The site on this histidine kinase from Pseudomonadota posed a mixed chemical problem: a largely nonpolar helical surface lay beside loops bearing amides, carboxylates and exposed backbone. An antibody Fv had to cover the first while compensating the polar groups for any water it displaced.

Target sequence: MRSAPPQILYIEDNPVNQLVVEELVAQRPHLQLSCSPDGASGLEAARRQHPQLILLDMQLPDMDGYEVMRLLQADALTAGIPCIALSANAMPEDIRRALAAGFAAYWTKPIDFKAFLAGLDERFPADA

Starting Fv: VH: QVQLVQSGAEVKKPGASVKVSCKAFGYISDWNIIHWVRQAPGQGLEWVGWILLQLSLINYAQKFQGRVTMTRDTSISTAYMELSRLRSDDTAVYYCAREDLEYNSLEIWGQGTMVTVSS VL: DIQMTQSPSSVSASVGDRVTIACRASESVRSYLNWYQQRPGKAPQLLIYATSNLQSGVPSRFSGSGSGTDFTLTINSLQPEDFATYYCQQGHDTSTTFGGGTKLEIK

Predicted complex (target, then binder):
């Protein structure tokens, strides 16, 4: 049993999308969510907060998600953090590329709410 | 192929309330944000608010806070907007529109519902 | 609230003309600026999203440009169906706002 709730970092520039994911994660009171509005701030937050999971929107205003992933992997403080790609691109080659780059999963948009919560439950079961 | 179909025109007296419906067809995503936008005769577009149907997450324009209520019935994919204490300057066409996931653009619009407030 | 100012409020032009419409935000909306066309008696239709991306089915004579606070919609070689009212809209905040509109009339 952990003494502190798992921390999830959501890197997303769209404030409406931040609100929706915040509301979704709030349905799991054992989880904590923070948001960063761009790649640079997300990298900084990952170093500072040591989240147990990063949800990464692949379209960001300052850098693409593959650059964020490369920088996370290059830093010993963040290299071990699992990162899930969120993207509207659903072509099989896009998914294969993301998994080959080291993303732990690839979730297509629009997010299916039940599948999203199930994916979180699988990674962070409520205390059994 | 997504379509938004709104309820029919309404004539109301000052002080009454009106409830407009907006039904979505051909769309089943949980991420379904519906905006309400009105347009008085000869005037521009005025944002009223939005609701995310599946979570009942709501955001009202400041001007309408306290007079507008947005609700939904997810079993029939329908959003509702109720405006109370109607005044003559609430006479307008009321549109519902669905937001795009990436850019917060309003990509699909209902046909509009004329609400006329007159004594 | 982010205020959106459109100019001009109306413009008269002829078929074949090039028209530009300006939209200015009271603070940066980054690239979250969308354009709509509204014909009389009809609902608005999305024309351009995220500053410069044409919505599916929109003719290439329409283009958008700008960033931050200053944005432009350009219509090259006007066609009869382009005479309508045009609105900008910021999607930057959780509360959206529209510009006041620009009515494009046939000269």
């Amino acid at each position: 049993m952990r003494s502190a709730p798992p921390q999830i970092l959501y890197i997303e520039d769209n404030p409406v999308n931040q609100l929706v994911v915040e509301e979704l994660v709030a349905q799991r009171p054992h989880l904590q969510l923070s948001c960063s509005p761009d790649g640079a701030s997300g990298l900084e937050a990952a170093r500072r907060q040591h989240p147990q999971l990063i949800l990464l929107d692949m379209q960001l205003p300052d850098m693409d998600g593959y650059e964020v992933m490369r920088l996370l992997q290059a830093d010993a403080l963040t290299a071990g953090i699992p990162c899930i790609a969120l993207s509207a691109n659903a072509m099989p080659e896009d998914i294969r590329r993301a998994l080959a780059a080291g993303f732990a999963a690839y979730w297509t948009k629009p997010i299916d709410f039940k599948a999203f919560l199930a994916g979180l439950d699988e990674r962070f079961p409520a205390d059994a | 192929q997504v379509q938004l179909v709104q309820s029919g025109a309404e004539v109301k007296k000052p002080g009454a309330s009106v409830k407009v419906s907006c039904k979505a067809f051909g769309y089943i995503s949980d991420w379904n944000i519906i905006h309400w936008v009105r347009q008085a005769p000869g005037q521009g577009l005025e944002w009223v608010g939005w609701i995310l149907l599946q979570l009942s997450l709501i955001n009202y324009a400041q001007k309408f806070q306290g007079r507008v209520t947005m609700t939904r019935d997810t079993s029939i994919s329908t959003a509702y907007m109720e405006l109370s204490r109607l005044r003559s300057d609430d006479t307008a066409v009321y549109y519902c529109a669905r937001e795009d996931l990436e850019y917060n653009s309003l990509e699909i619009w209902g046909q509009g519902t004329m609400v006329t407030v007159s004594s | 609230d982010i205020q959106m100012t459109q100019s001009p409020s109306s413009v008269s032009a002829s078929v074949g003309d090039r028209v530009t419409i300006a939209c200015r935000a009271s603070e940066s909306v980054r690239s979250y600026l969308n354009w709509y066309q509204q014909r009389p008696g009809k609902a608005p239709q999305l024309l351009i999203y995220a500053t410069s991306n044409l919505q599916s089915g929109v003719p290439s004579r329409f283009s958008g440009s700008g960033s931050g606070t200053d944005f432009t919609l350009t219509i090259n070689s006007l066609q009869p169906e382009d005479f309508a009212t045009y609105y900008c809209q910021q999607g930057h905040d959780t509360s959206t706002t529209f510009g006041g509109g620009t009515k494009l009339e046939i000269k």

All structures and outcomes were computed, so statements about binding describe the predicted quality of an interface and were never tested by experiment. Residues were numbered sequentially along each chain, without an antibody numbering scheme. Each trial made one substitution in the reference, meaning the best design up to that point.

In trial 1, VH Asn104Asp in CDR-H3 was expected to reduce affinity. The asparagine had hydrogen-bonded to target Asn14 and rested against target Val16. Aspartate kept the hydrogen bond but lost the valine contact, which VH Trp50 picked up. A charged group was probably harder to accommodate than a neutral amide beside this nonpolar residue.

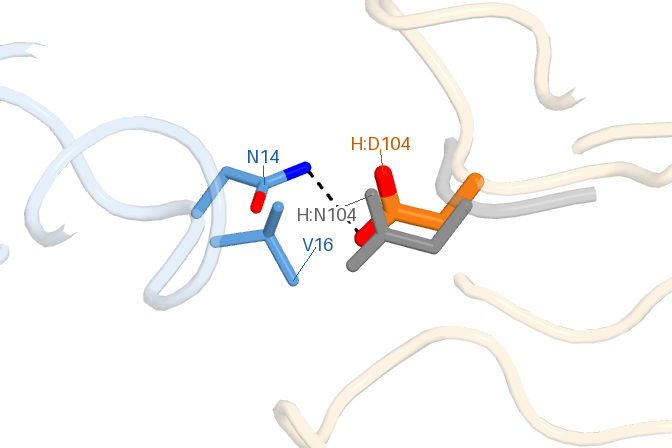
VH Asn104Asp is shown with the old side chain in gray, the new one in orange, and target Asn14 and Val16 in blue. In every panel, a dashed line is a polar contact in that particular model; some don't hold up in repeat predictions, and the text doesn't count them.

Trial 2 made VH Trp31Phe in CDR-H1, and predicted binding was weaker. The indole had spanned target Asn17, Val20, Val21, Ile111 and Phe113, whereas phenylalanine reached only Asn17 and Val20. The smaller ring apparently could not bridge the two segments of the site as well.

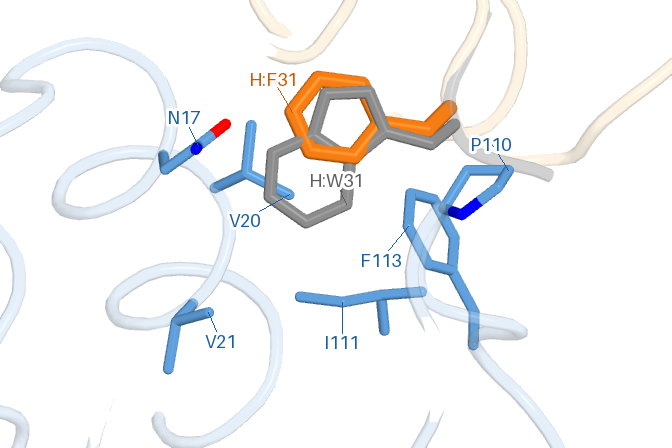
VH Trp31Phe is shown among target Asn17, Val20, Val21, Ile111 and Phe113.

With VH Asp30Leu in CDR-H1, the trial 3 design was expected to be a much weaker binder. Although close to the like charge of target Asp112, the aspartate had hydrogen-bonded to the backbone of target Phe113 and lain against that residue. Leucine touched Asp112 instead, and VH Leu101 lost contact with target Pro110. The backbone bond seemed to be worth more than relief from charge repulsion.

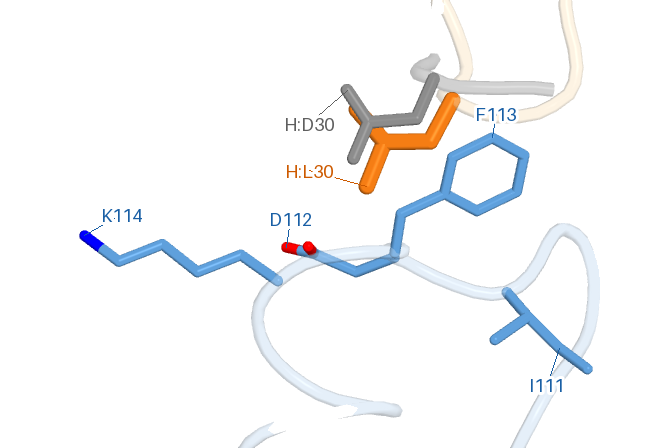
VH Asp30Leu appears beside target Ile111, Asp112, Phe113 and Lys114.

In trial 4, VH Gln54Glu in CDR-H2 left predicted binding essentially unchanged. Both side chains lay against target Phe113, suggesting that this contact depended more on their shared shape than on charge. The reference kept glutamine.

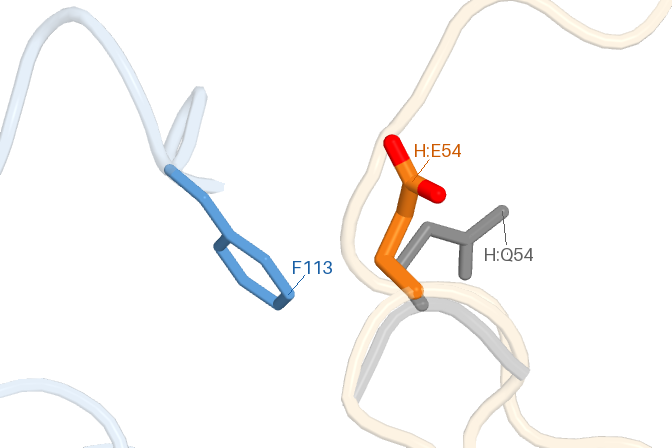
VH Gln54Glu is drawn with target Phe113.

The predicted effect of VH Tyr103Thr in CDR-H3, trial 5, was negative. Tyrosine had only grazed target Asn14 and Gln59, and threonine made no consistent contact. VH Asn104 gained packing against Asn14, but VL Arg30 lost its salt bridge to target Asp13. The large ring may have mattered indirectly, by holding neighboring residues in position.

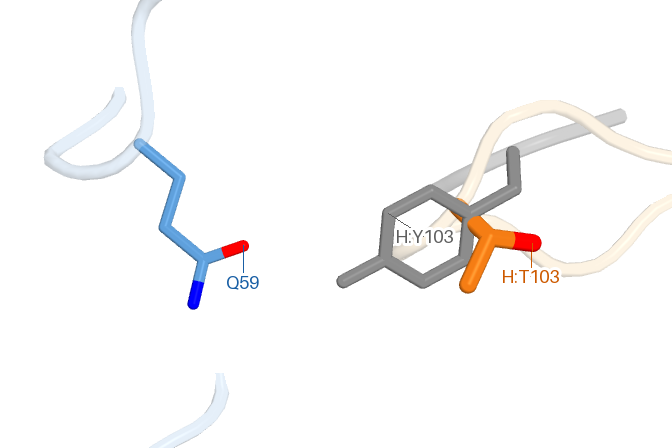
VH Tyr103Thr is shown near target Gln59.

Trial 6 tested VH Tyr103Phe, with no appreciable change in predicted binding. Phenylalanine still brushed target Asn14, and VH Trp50 gained contact with target Val16. Set beside the threonine result, this suggested that the ring was useful and its hydroxyl dispensable. The starting design remained the reference.

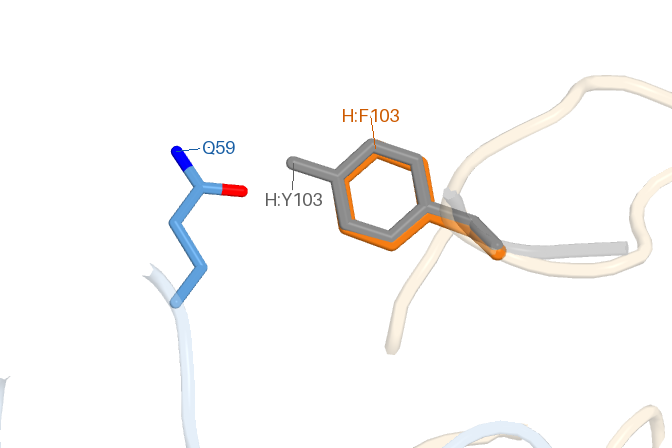
VH Tyr103Phe is shown near target Gln59.

In trial 7, VL Tyr32Arg in CDR-L1 was expected to enhance affinity. The tyrosine's hydrogen bond to target Asp13 gave way to a salt bridge, while packing against target Asn14 persisted and VH Trp50 gained contact with target Val16. A guanidinium offers both hydrogen-bond donors and positive charge, which plausibly suited the carboxylate better than a phenol did. This variant became the reference.

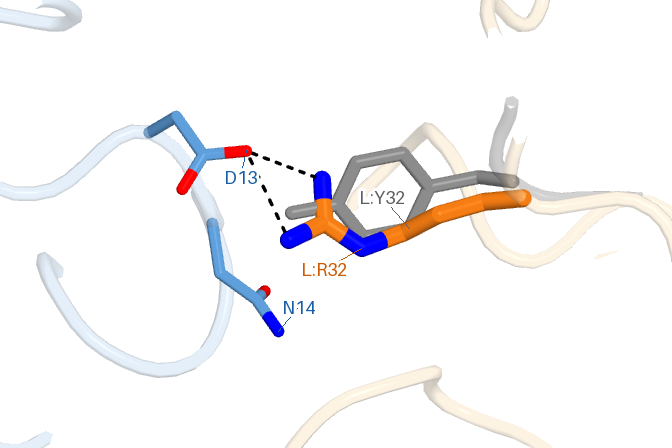
VL Tyr32Arg appears with target Asp13 and Asn14.

Trial 8 introduced VH Asp30Val, and predicted binding was far weaker. Valine lay against target Pro110 and Asp112 but could not supply the hydrogen bond to the Phe113 backbone. Its neighbors were also affected: VH Ser29 lost target Pro110, and VH Trp31 lost target Val21. A salt bridge gained between VL Arg30 and target Asp38 evidently did not compensate.

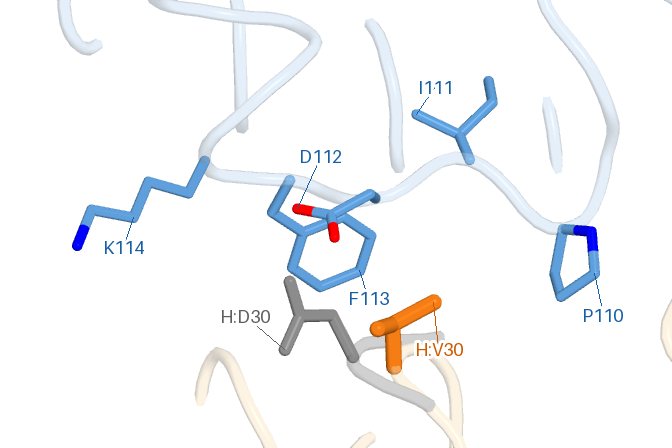
VH Asp30Val is drawn alongside the target segment from Pro110 to Lys114.

For VH Asn32Leu in CDR-H1, trial 9, the predicted effect was positive. Neither side chain touched the target consistently, and the only contact change was that VH Trp31 lost target Val21, so the contacts did not explain the gain. An influence on the loop's own packing was possible. The leucine was carried forward with VL Arg32.

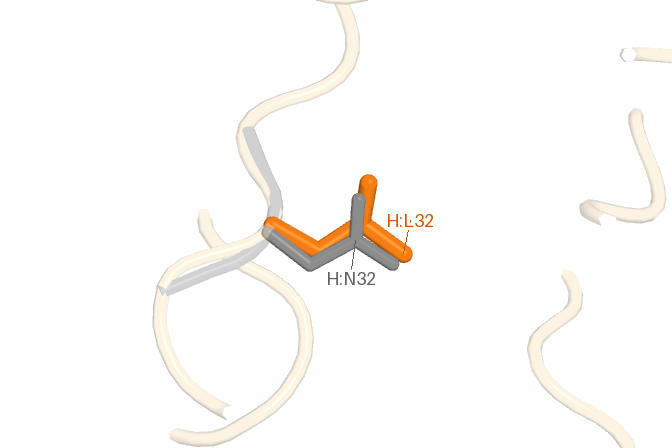
VH Asn32Leu is shown with no target residue near enough to draw.

In trial 10, VH Asp30Tyr was expected to reduce affinity sharply. Tyrosine hydrogen-bonded to target Asp112 and packed against both Asp112 and Phe113, but the bond to the Phe113 backbone was gone. VH Trp31 traded packing on target Ile111 for a bond to its backbone and took over the target Pro110 contact from VH Ser29. VL Arg30 paired with target Asp38, while VH Leu52 lost target Val20. The new interactions apparently could not replace the aspartate's backbone bond.

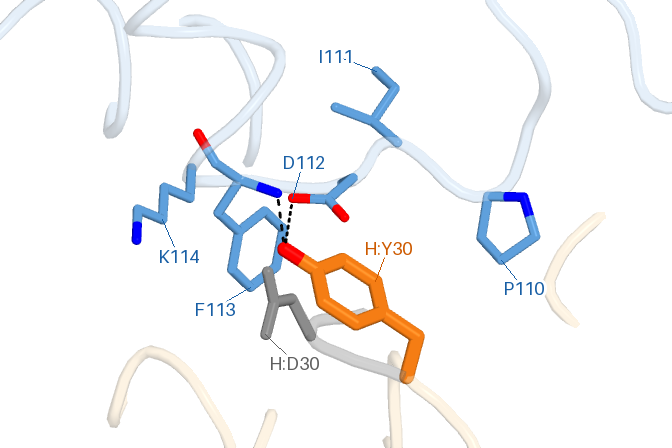
VH Asp30Tyr appears with target Pro110, Ile111, Asp112, Phe113 and Lys114.

Trial 11 made VH Glu99Leu in CDR-H3, and predicted binding was stronger. Both residues only skimmed target Val16, but the surroundings shifted. VH Leu101 gained packing against Val16 and lost its backbone hydrogen bond to target Asn17. VH Trp31 exchanged packing on target Ile111 for a hydrogen bond to its backbone, and VH Ser29 lost target Pro110. Removing a carboxylate from beside a nonpolar surface may have lowered the cost of shedding water, although the mixed changes left the cause uncertain. The substitution joined the reference.

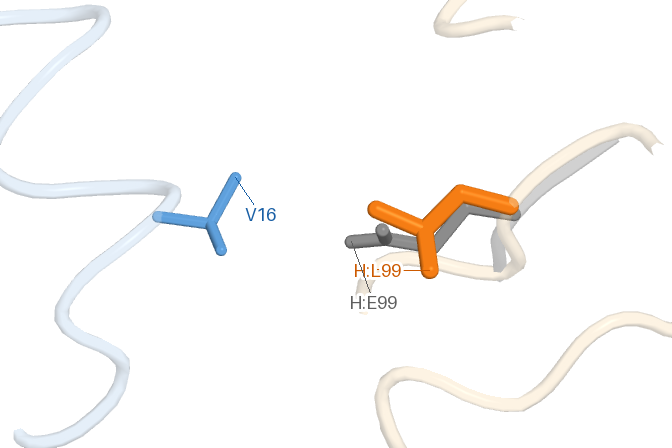
VH Glu99Leu is drawn next to target Val16.

The predicted effect of VL Arg30Gln in CDR-L1, trial 12, was neutral. This arginine had formed a salt bridge with target Asp13 in the starting design, but in the current reference it made only a glancing contact with target Pro61, as did glutamine. With VL Arg32 engaging Asp13, the second positive charge seemed unnecessary. The reference was unchanged.

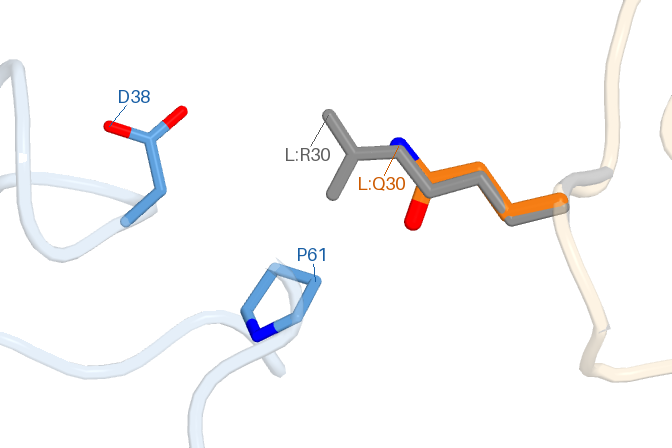
VL Arg30Gln is shown with target Asp38 and Pro61.

Trial 13 repeated VH Trp31Phe on the updated reference, giving a design expected to be a much weaker binder. Tryptophan had packed against target Asn17, Val20 and Phe113 and hydrogen-bonded to the Ile111 backbone. Phenylalanine touched target Val20, Pro110, Ile111 and Phe113, but lost Asn17 and had no ring NH to donate. That hydrogen bond, absent from the starting design, may explain why the penalty exceeded that of trial 2.

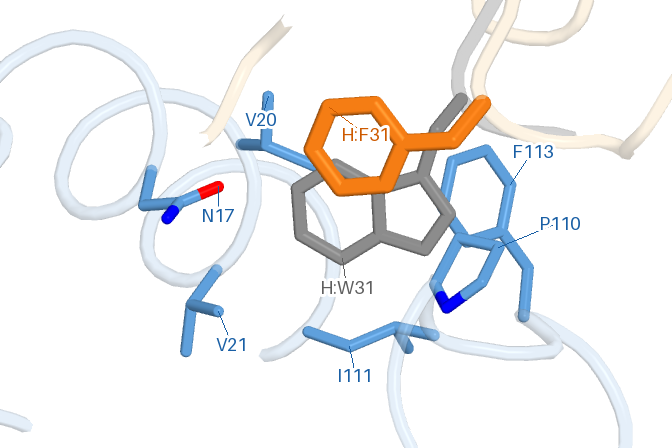
VH Trp31Phe appears among target Asn17, Val20, Pro110, Ile111 and Phe113.

In trial 14, VH Asp30Trp had a strongly negative predicted effect. The indole lay against target Pro110 and Asp112, giving up both the packing and the backbone bond at target Phe113, and VH Leu101 lost target Val16. As with leucine, valine and tyrosine, added nonpolar surface seemed a poor exchange for a short, well-placed hydrogen-bond acceptor.

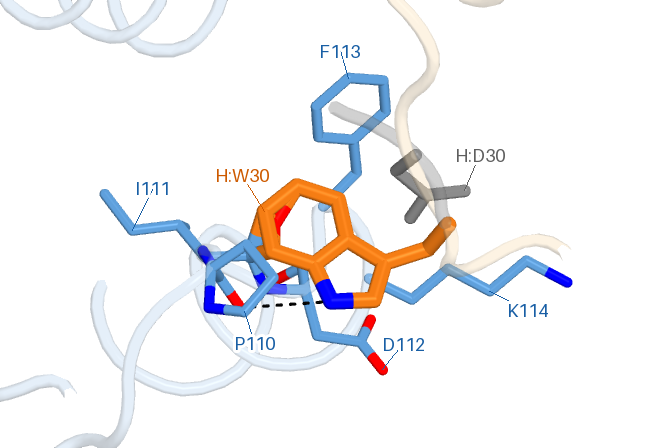
VH Asp30Trp is drawn beside the target segment from Pro110 to Lys114.

The best design overall was that of trial 11, combining VH Asn32Leu/Glu99Leu with VL Tyr32Arg. It was expected to be a much stronger binder than the starting Fv, and its interface was modelled with confidence.

Final Fv: VH: QVQLVQSGAEVKKPGASVKVSCKAFGYISDWLIIHWVRQAPGQGLEWVGWILLQLSLINYAQKFQGRVTMTRDTSISTAYMELSRLRSDDTAVYYCARLDLEYNSLEIWGQGTMVTVSS VL: DIQMTQSPSSVSASVGDRVTIACRASESVRSRLNWYQQRPGKAPQLLIYATSNLQSGVPSRFSGSGSGTDFTLTINSLQPEDFATYYCQQGHDTSTTFGGGTKLEIK

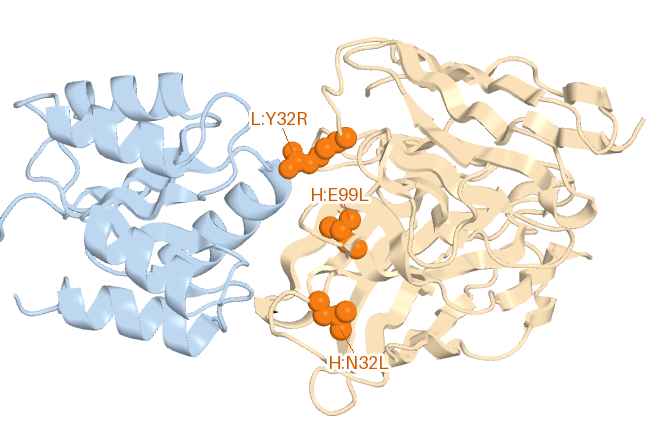
The whole final complex is shown with the target in pale blue, the binder in pale orange, and side chains that differ from the start as orange spheres.

Taken together, the predictions favored an interface anchored by VH Asp30, a short acceptor for the backbone of target Phe113, and VH Trp31, a broad ring that covered target Asn17, Val20 and Phe113 while bonding to the Ile111 backbone. Nonpolar VH Trp50, Leu52, Leu55 and Leu57 covered the helical surface around target Leu19, Val20, Leu24 and Phe113, with VL Thr94 against target Pro15 and Leu19, although none of these was varied. At the polar edge, the models preferred positive VL Arg32 opposite target Asp13 and neutral VH Asn104 opposite target Asn14. Behind the main contacts, they favored leucine at VH positions 32 and 99 and an aromatic ring at VH position 103, while VH position 54 tolerated glutamate and VL position 30 tolerated glutamine. The changes to avoid, on these predictions, were hydrophobic or aromatic replacements for VH Asp30, a smaller ring at VH position 31, and carboxylates at VH positions 99 and 104, near target Val16.